# Designing a minibinder for a GntR C-terminal domain

The target is a GntR C-terminal domain-containing protein from Pseudonocardiaceae.

Target sequence: MSLEEAIEITEVRMALEGLCAAKAAERATDDDRRELSEIGVRMRAAVAGGDMFGYSELNKRLHDLVLTISGQATARAVLARLRGQNVRRQFRLAMHPGRPNTSLPQHLEIIEAVGAGGPEAAEAAMRKHLRSVVEALPEVEKSRPRRFDAL

Starting binder: QSDKDDEKYRKKLRKKLEKLLKKVERKLEKNPDSDEIAALYDMLMYAYDHIDTMSVSTLKTFINYMLSFVKEYGFDSDIISDVKSLLRDN

Co-folded model of the target and the binder:
Amino acid sequence: MSLEEAIEITEVRMALEGLCAAKAAERATDDDRRELSEIGVRMRAAVAGGDMFGYSELNKRLHDLVLTISGQATARAVLARLRGQNVRRQFRLAMHPGRPNTSLPQHLEIIEAVGAGGPEAAEAAMRKHLRSVVEALPEVEKSRPRRFDAL
Amino acid sequence: QSDKDDEKYRKKLRKKLEKLLKKVERKLEKNPDSDEIAALYDMLMYAYDHIDTMSVSTLKTFINYMLSFVKEYGFDSDIISDVKSLLRDN
């Protein structure tokens, strides 16, 4: 998959996950808000402790939870088809130096906006976060994985 | 004592990673457009490159992350078993 295709996929994610964040803000229960808050606490701890893999897992949990709360089954189905097409770049981005420090405040903003029941703020926070992902993809592309057998 | 156990684990893990990397590389050559296989390759390479700089606890956390990944993306039972074996001391 080319860099241009990865950017296009992420721009589709911006539109659909933004919608899902807005709907999640309208639909979140008290249990949902507690679960989101717990994810936020754990994300702060993971970044503070240098736990990149734990942070990456919590990132996935956060995005999945927002989609679940949103009730947007069609958007979820589309996003599921796109997910497998970009996992390599997402892993490399997650392991990129400094990325957790950059993305943590973005994730906390999404949690806050959904928890507060603000659909417009939640959509804007999700889109801002995914725009940051789009902006980071070219930097990840410059990093070439070495081939095991070429050693 | 525990340092000795860790180095024994790292030594065995390195050999297992070398074998699995070769297997996954061949699968990637057969499926060059598979983003899932390419991602697994990168994860295995990351573990291999950092085997002496990550704690054993961190390595095992990462291997569990990889195990979750291969289960989620529908890798065959052969690959799932191979990734799971990276957690074992033998």
């Amino acid at each position: 998959m080319s860099l241009e295709e990865a950017i296009e996929i992420t721009e589709v994610r911006m539109a659909l996950e933004g919608l899902c964040a807005a709907k999640a803000a309208e639909r979140a229960t008290d249990d949902d808000r507690r679960e989101l808050s717990e994810i936020g606490v754990r994300m702060r701890a993971a970044v503070a402790g240098g736990d990149m893999f734990g942070y990456s897992e919590l990132n996935k949990r956060l995005h999945d939870l927002v989609l679940t709360i949103s009730g947007q089954a069609t958007a979820r189905a589309v996003l599921a088809r796109l997910r497998g097409q970009n996992v390599r770049r997402q892993f490399r981005l997650a392991m990129h130096p400094g990325r957790p420090n950059t993305s943590l405040p973005q994730h906390l903003e999404i949690i806050e906006a959904v928890g507060a029941g603000g659909p417009e703020a939640a959509e804007a926070a999700m889109r801002k976060h995914l725009r940051s992902v789009v902006e980071a993809l070219p930097e990840v592309e410059k990093s070439r994985p070495r081939r095991f057998d070429a050693l | 004592q525990s340092d000795k156990d860790d180095e024994k684990y790292r030594k065995k893990l390195r050999k297992k990673l070398e074998k699995l990397l070769k297997k996954v590389e061949r699968k990637l050559e057969k499926n060059p457009d598979s983003d899932e296989i390419a991602a697994l390759y990168d994860m295995l390479m990351y573990a291999y490159d950092h085997i002496d700089t990550m704690s054993v606890s961190t390595l095992k956390t990462f291997i569990n992350y990889m195990l979750s990944f291969v289960k989620e993306y529908g890798f065959d039972s052969d690959i799932i078993s191979d990734v799971k074996s990276l957690l074992r001391d033998n």

All structures and binding effects described here are predictions, not measurements.

## D to Y at position 42, M to V at 43

What do these neighboring replacements in binder helix 2 do? They are predicted to be very harmful. In the starting design, our first reference, D42 forms a salt bridge with target R88, and both residues touch target F91. Tyrosine removes that charge and adds bulk, but the variant's placement is too uncertain to read contacts from.

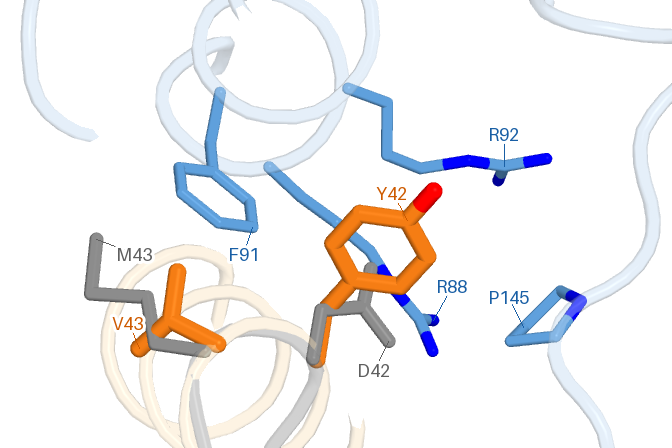
Replacements at 42 and 43 overlaid on the reference pose near target R88 and F91, with old side chains gray, new ones orange and target residues blue. Throughout, dashed lines are the polar contacts of just the one model drawn; the discussion ignores those that don't recur across predictions.

## D to S at position 35, E to G at 36, Y to E at 46, E to D at 72

Can helices 2 and 3 take smaller side chains? The set is predicted to be strongly harmful. S35 retains hydrogen bonds to the target backbone, and D72 still pairs with target K60. E46, however, abandons the tyrosine's contacts with target F53, F91 and M95, a greasy patch that probably suits a charge poorly.

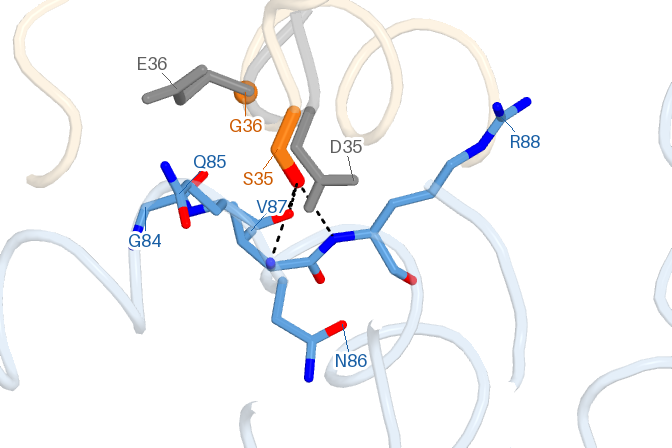
D to S at 35 and E to G at 36, beside target G84 to R88.

## D to N at position 35, F to L at 62

What about milder substitutions in those helices? These are predicted to be harmless, with no real gain. N35 bonds to the backbone of target Q85 instead of N86 to R88, while L62 keeps target F53 but releases F91. Neither original residue appears indispensable.

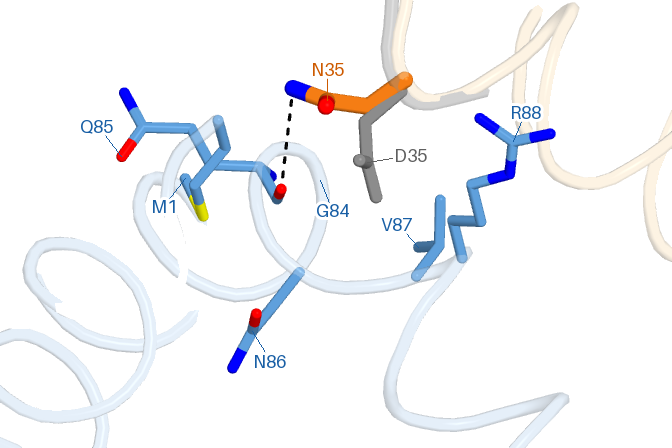
D to N at 35, beside target G84 to R88.

## D to Y at position 42, F to N at 69

Does Y42 fare differently alongside a helix 3 replacement? Severe harm is predicted, again without a reliable placement. F69 had covered target V87, a job ill suited to polar asparagine. The shared tyrosine casts suspicion on position 42, though it is never tested alone.

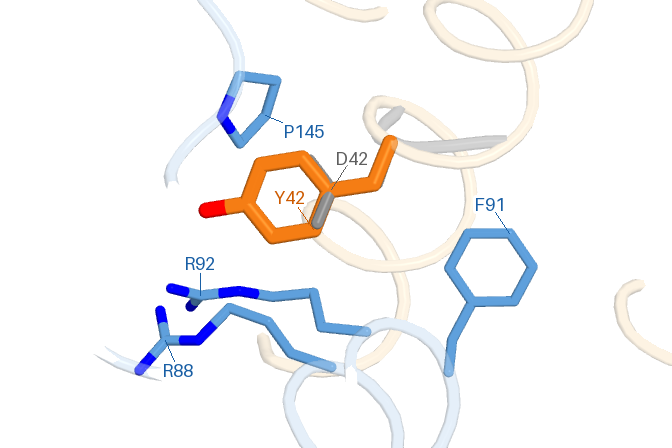
D to Y at 42, near target R88, F91, R92 and P145.

## E to D at position 25, A to E at 38

How do a shorter acid in helix 1 and a new one in helix 2 fare? The pair is predicted to be harmful. D25 still pairs with target R147, and E38 gains salt bridges to target R88, R92 and R144. But binder D35 loses its backbone bonds to target V87 and R88, so the new pairings may disturb the existing fit.

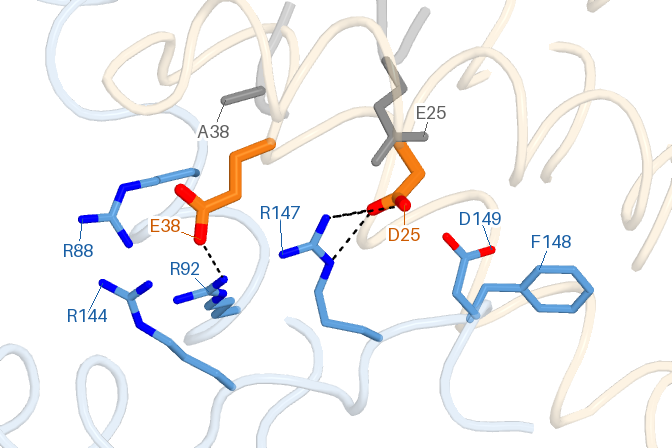
E to D at 25 and A to E at 38, with target R88, R92, R144 and R147.

## E to P at position 18, F to W at 62

What follows from proline in helix 1 and tryptophan in helix 3? The prediction is very harmful, with no trustworthy bound arrangement. E18 had touched target F148, and F62 lay against target F53 and F91. Proline could disrupt the helix, or tryptophan could crowd the interface.

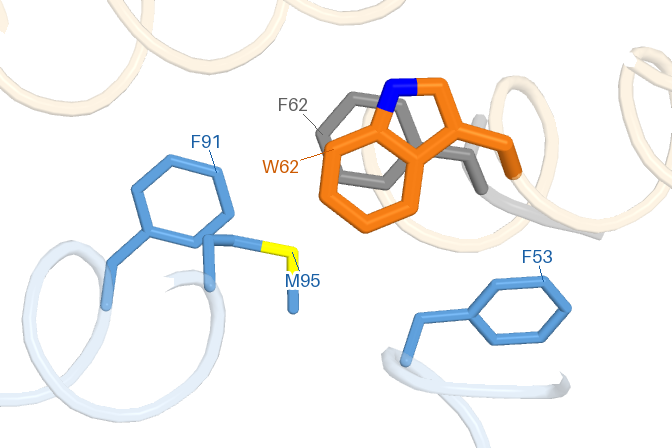
F to W at 62, near target F53, F91 and M95.

## D to P at position 3, E to P at 36

What if prolines go near the starts of helices 1 and 2? This is predicted to be helpful, and the variant becomes the reference. Position 3 stays off the target and position 36 only grazes target G84 and V87, so contacts do not explain the gain. Helices generally accept proline best in their first turn.

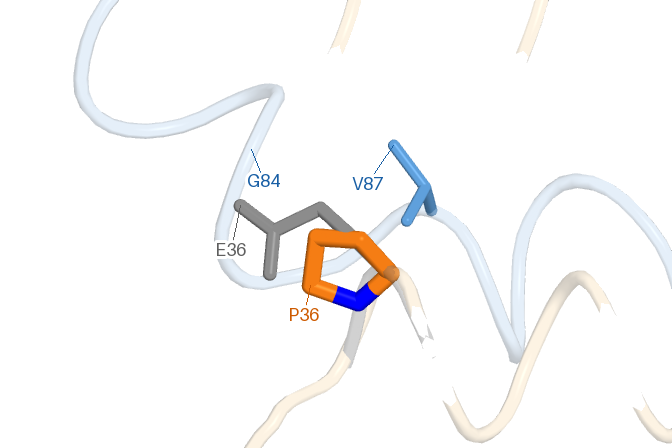
E to P at 36, beside target G84 and V87.

## L to A at position 28, T to S at 61, F to A at 62, S to N at 68

What comes of trimming helix 1 and reshaping helix 3? The combination is predicted to be helpful and is carried forward. S61 and N68 gain hydrogen bonds to target D51 and E57 respectively, while position 28 makes no lasting contact. A62 keeps target F53, which binder Y65 now reaches too. Less bulk may let helix 3 settle differently, but no single replacement can take the credit.

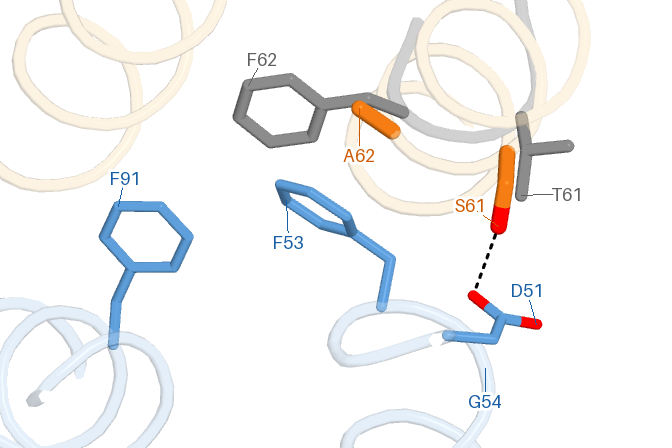
T to S at 61 and F to A at 62, with target D51, F53 and F91.

## E to W at position 29, D to E at 35, Y to W at 46, Y to L at 65

How does the new reference respond to changes in every helix? They are predicted to be highly harmful. W29 forfeits a salt bridge to target R147, E35 loses the backbone bonds to target N86 through R88, W46 releases target F91, and L65 leaves target F53 and S56. The cause could lie in any of these.

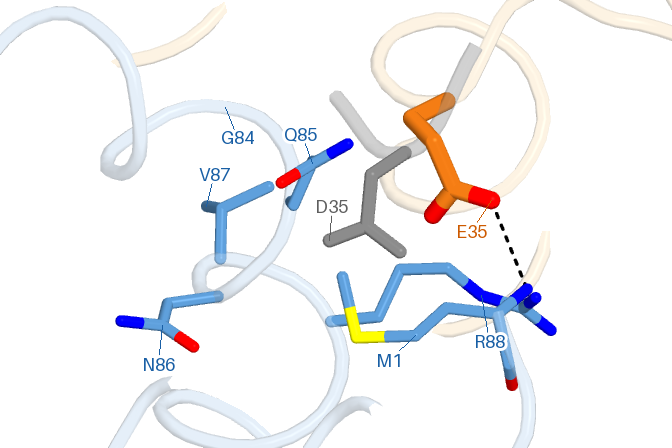
D to E at 35, beside target G84 to R88.

## E to R at position 18, L to F at 21, E to I at 25, F to Y at 69

What if helix 1 sheds acids and helix 3 gains a hydroxyl? A harmful effect is predicted. F21 and I25 touch target F148, R18 only brushes it, and Y69 keeps target V87. The salt bridge from position 25 to target R147 disappears, and extra hydrophobic surface apparently does not compensate.

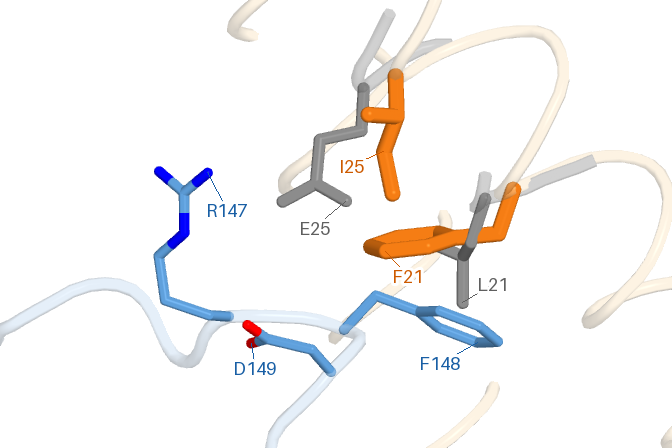
E to I at 25 and L to F at 21, with target R147, F148 and D149.

## L to I at position 21, M to Q at 43

Do similarly sized replacements in helices 1 and 2 matter? They are predicted to be harmless, and the reference stays. I21 still meets target F148 and Q43 still meets target F91, suggesting some freedom at both sites.

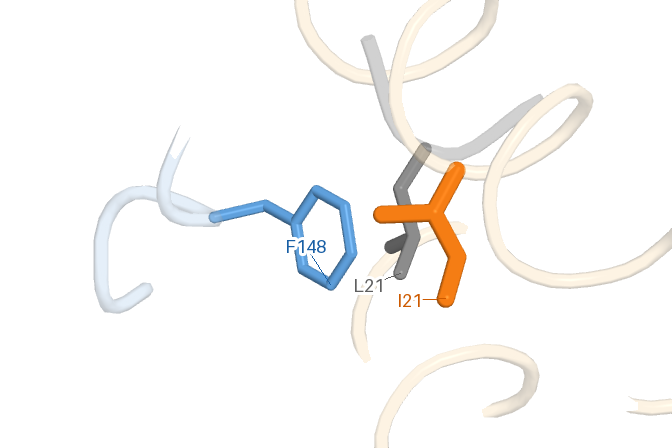
L to I at 21, beside target F148.

## A to L at position 38, T to N at 58

What do leucine in helix 2 and asparagine in helix 3 bring? The prediction is helpful, making this variant the reference. Like alanine, L38 rests against target R88 without adding charge. T58 had only skimmed target F53, whereas N58 touches target D51 and bonds to the backbone of target G49 and G50. Glycine leaves its backbone accessible, which plausibly suits an amide, though leucine may also contribute.

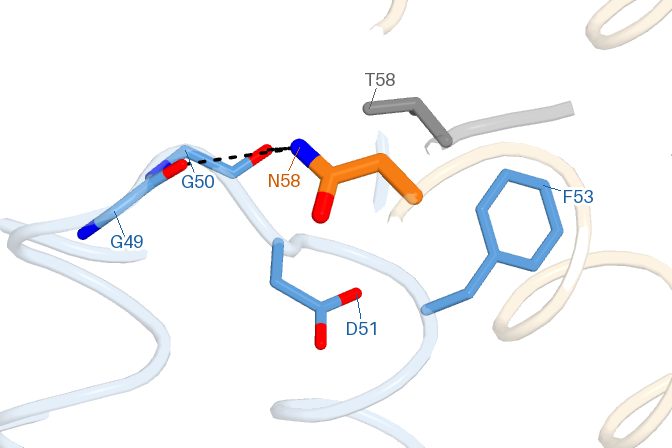
T to N at 58, with target G49, G50, D51 and F53.

## A to W at position 62, E to W at 72

How does helix 3 handle a pair of tryptophans? They are predicted to be very harmful. W62 reaches target F91, but binder N58 loses its backbone bonds, and W72 gives up salt bridges to target K60 and R83. Since phenylalanine, leucine and alanine are all accommodated at 62, tryptophan may simply be too large.

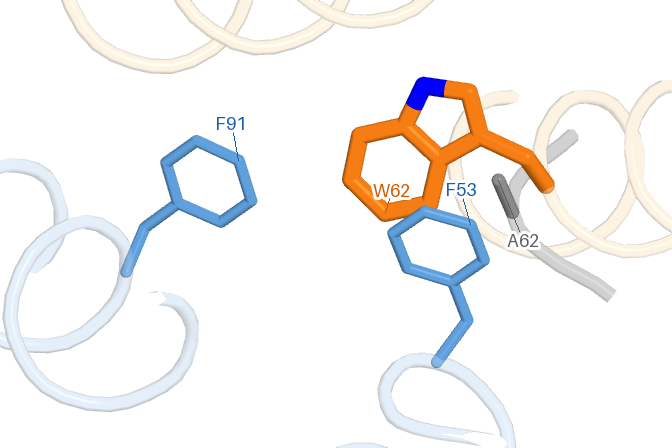
A to W at 62, near target F53 and F91.

## Y to Q at position 46, Y to F at 73

Can these tyrosines in helices 2 and 3 be exchanged? Doing so is predicted to be strongly harmful. Q46 trades target F53 and M95 for F91, while F73 and binder D35 both lose target V87. Every variant altering Y46 fares badly, hinting at a specific fit, although each carries other replacements.

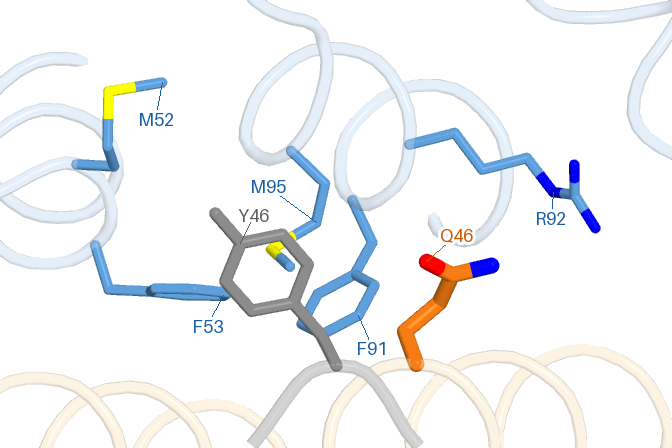
Y to Q at 46, with target F53, F91 and M95.

## D to E at position 49, Y to F at 65

What about a longer acid in helix 2 and one less hydroxyl in helix 3? Both together are predicted to be harmless, leaving the reference in place. E49 preserves the salt bridge to target R146, and F65 keeps target F53, S56 and E57 while adding K60. Binder E18, L21 and K22 leave target F148 at no evident net cost.

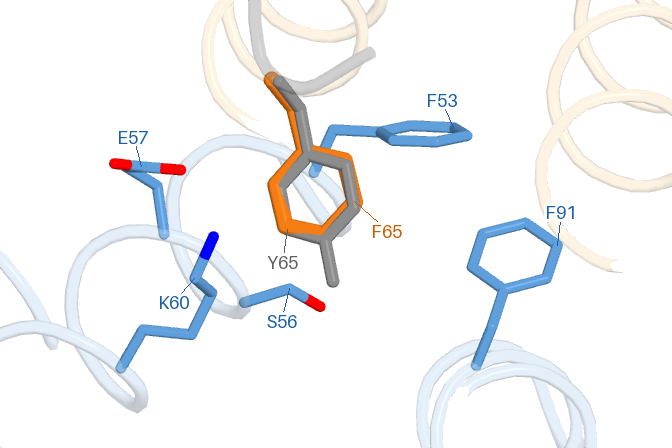
Y to F at 65, with target F53, S56, E57 and K60.

## P to E at position 36, Y to N at 48

What if helix 2 regains its glutamate and loses a ring? The predicted effect is neutral, so neither is kept. E36 loosens contact with target V87, and N48 leaves target F148, which now meets binder A28, E29 and L38. This shift suggests that F148 can accept different partners.

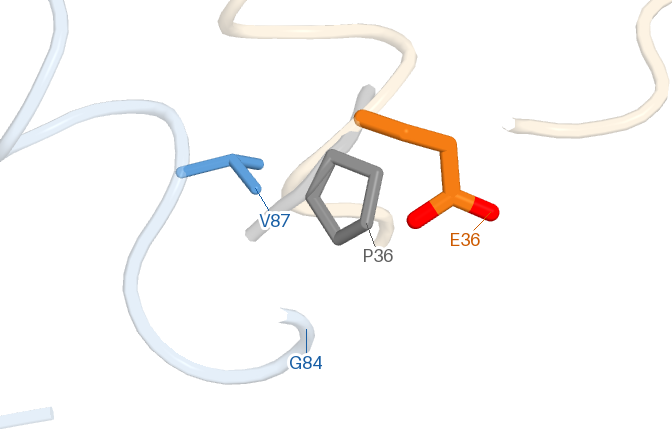
P to E at 36, beside target G84 and V87.

## The final design

The best design is the variant that introduced L38 and N58, which also inherits P3, A28, P36, S61, A62 and N68. It is predicted to bind far better than the start, with a confidently modelled interface.

Final binder: QSPKDDEKYRKKLRKKLEKLLKKVERKAEKNPDSDPILALYDMLMYAYDHIDTMSVSNLKSAINYMLNFVKEYGFDSDIISDVKSLLRDN

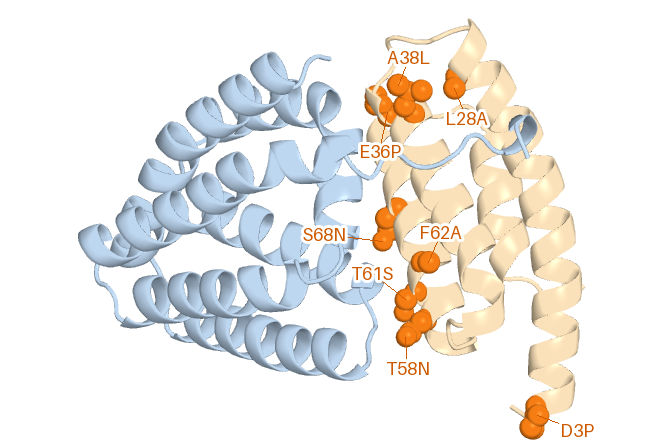
The final complex, with the target pale blue, the binder pale orange and side chains that differ from the start as orange spheres.

## What this target wants

Because replacements come in groups, these preferences are inferences. In binder helix 2, the predictions favor aspartate at 42 against target R88, tyrosine at 46 against target F53 and M95, and uncharged leucine at 38. Position 35 suits aspartate or asparagine beside the target backbone.

In helix 3, they favor hydrogen-bonding side chains at 58, 61 and 68, a small residue at 62, an aromatic ring at 65, and F69 and Y73 against target V87. Binder acids E25 and E29 complement target R147, D49 meets R146, and E72 meets K60 and R83. The contacts of binder 18, 21, 22 and 48 with target F148 look more adaptable.

The predictions argue against tyrosine at 42, tryptophan at 62, replacing Y46, and shortening or removing the glutamates at 25 and 72. Adding salt bridges or bulk does not by itself improve predicted binding.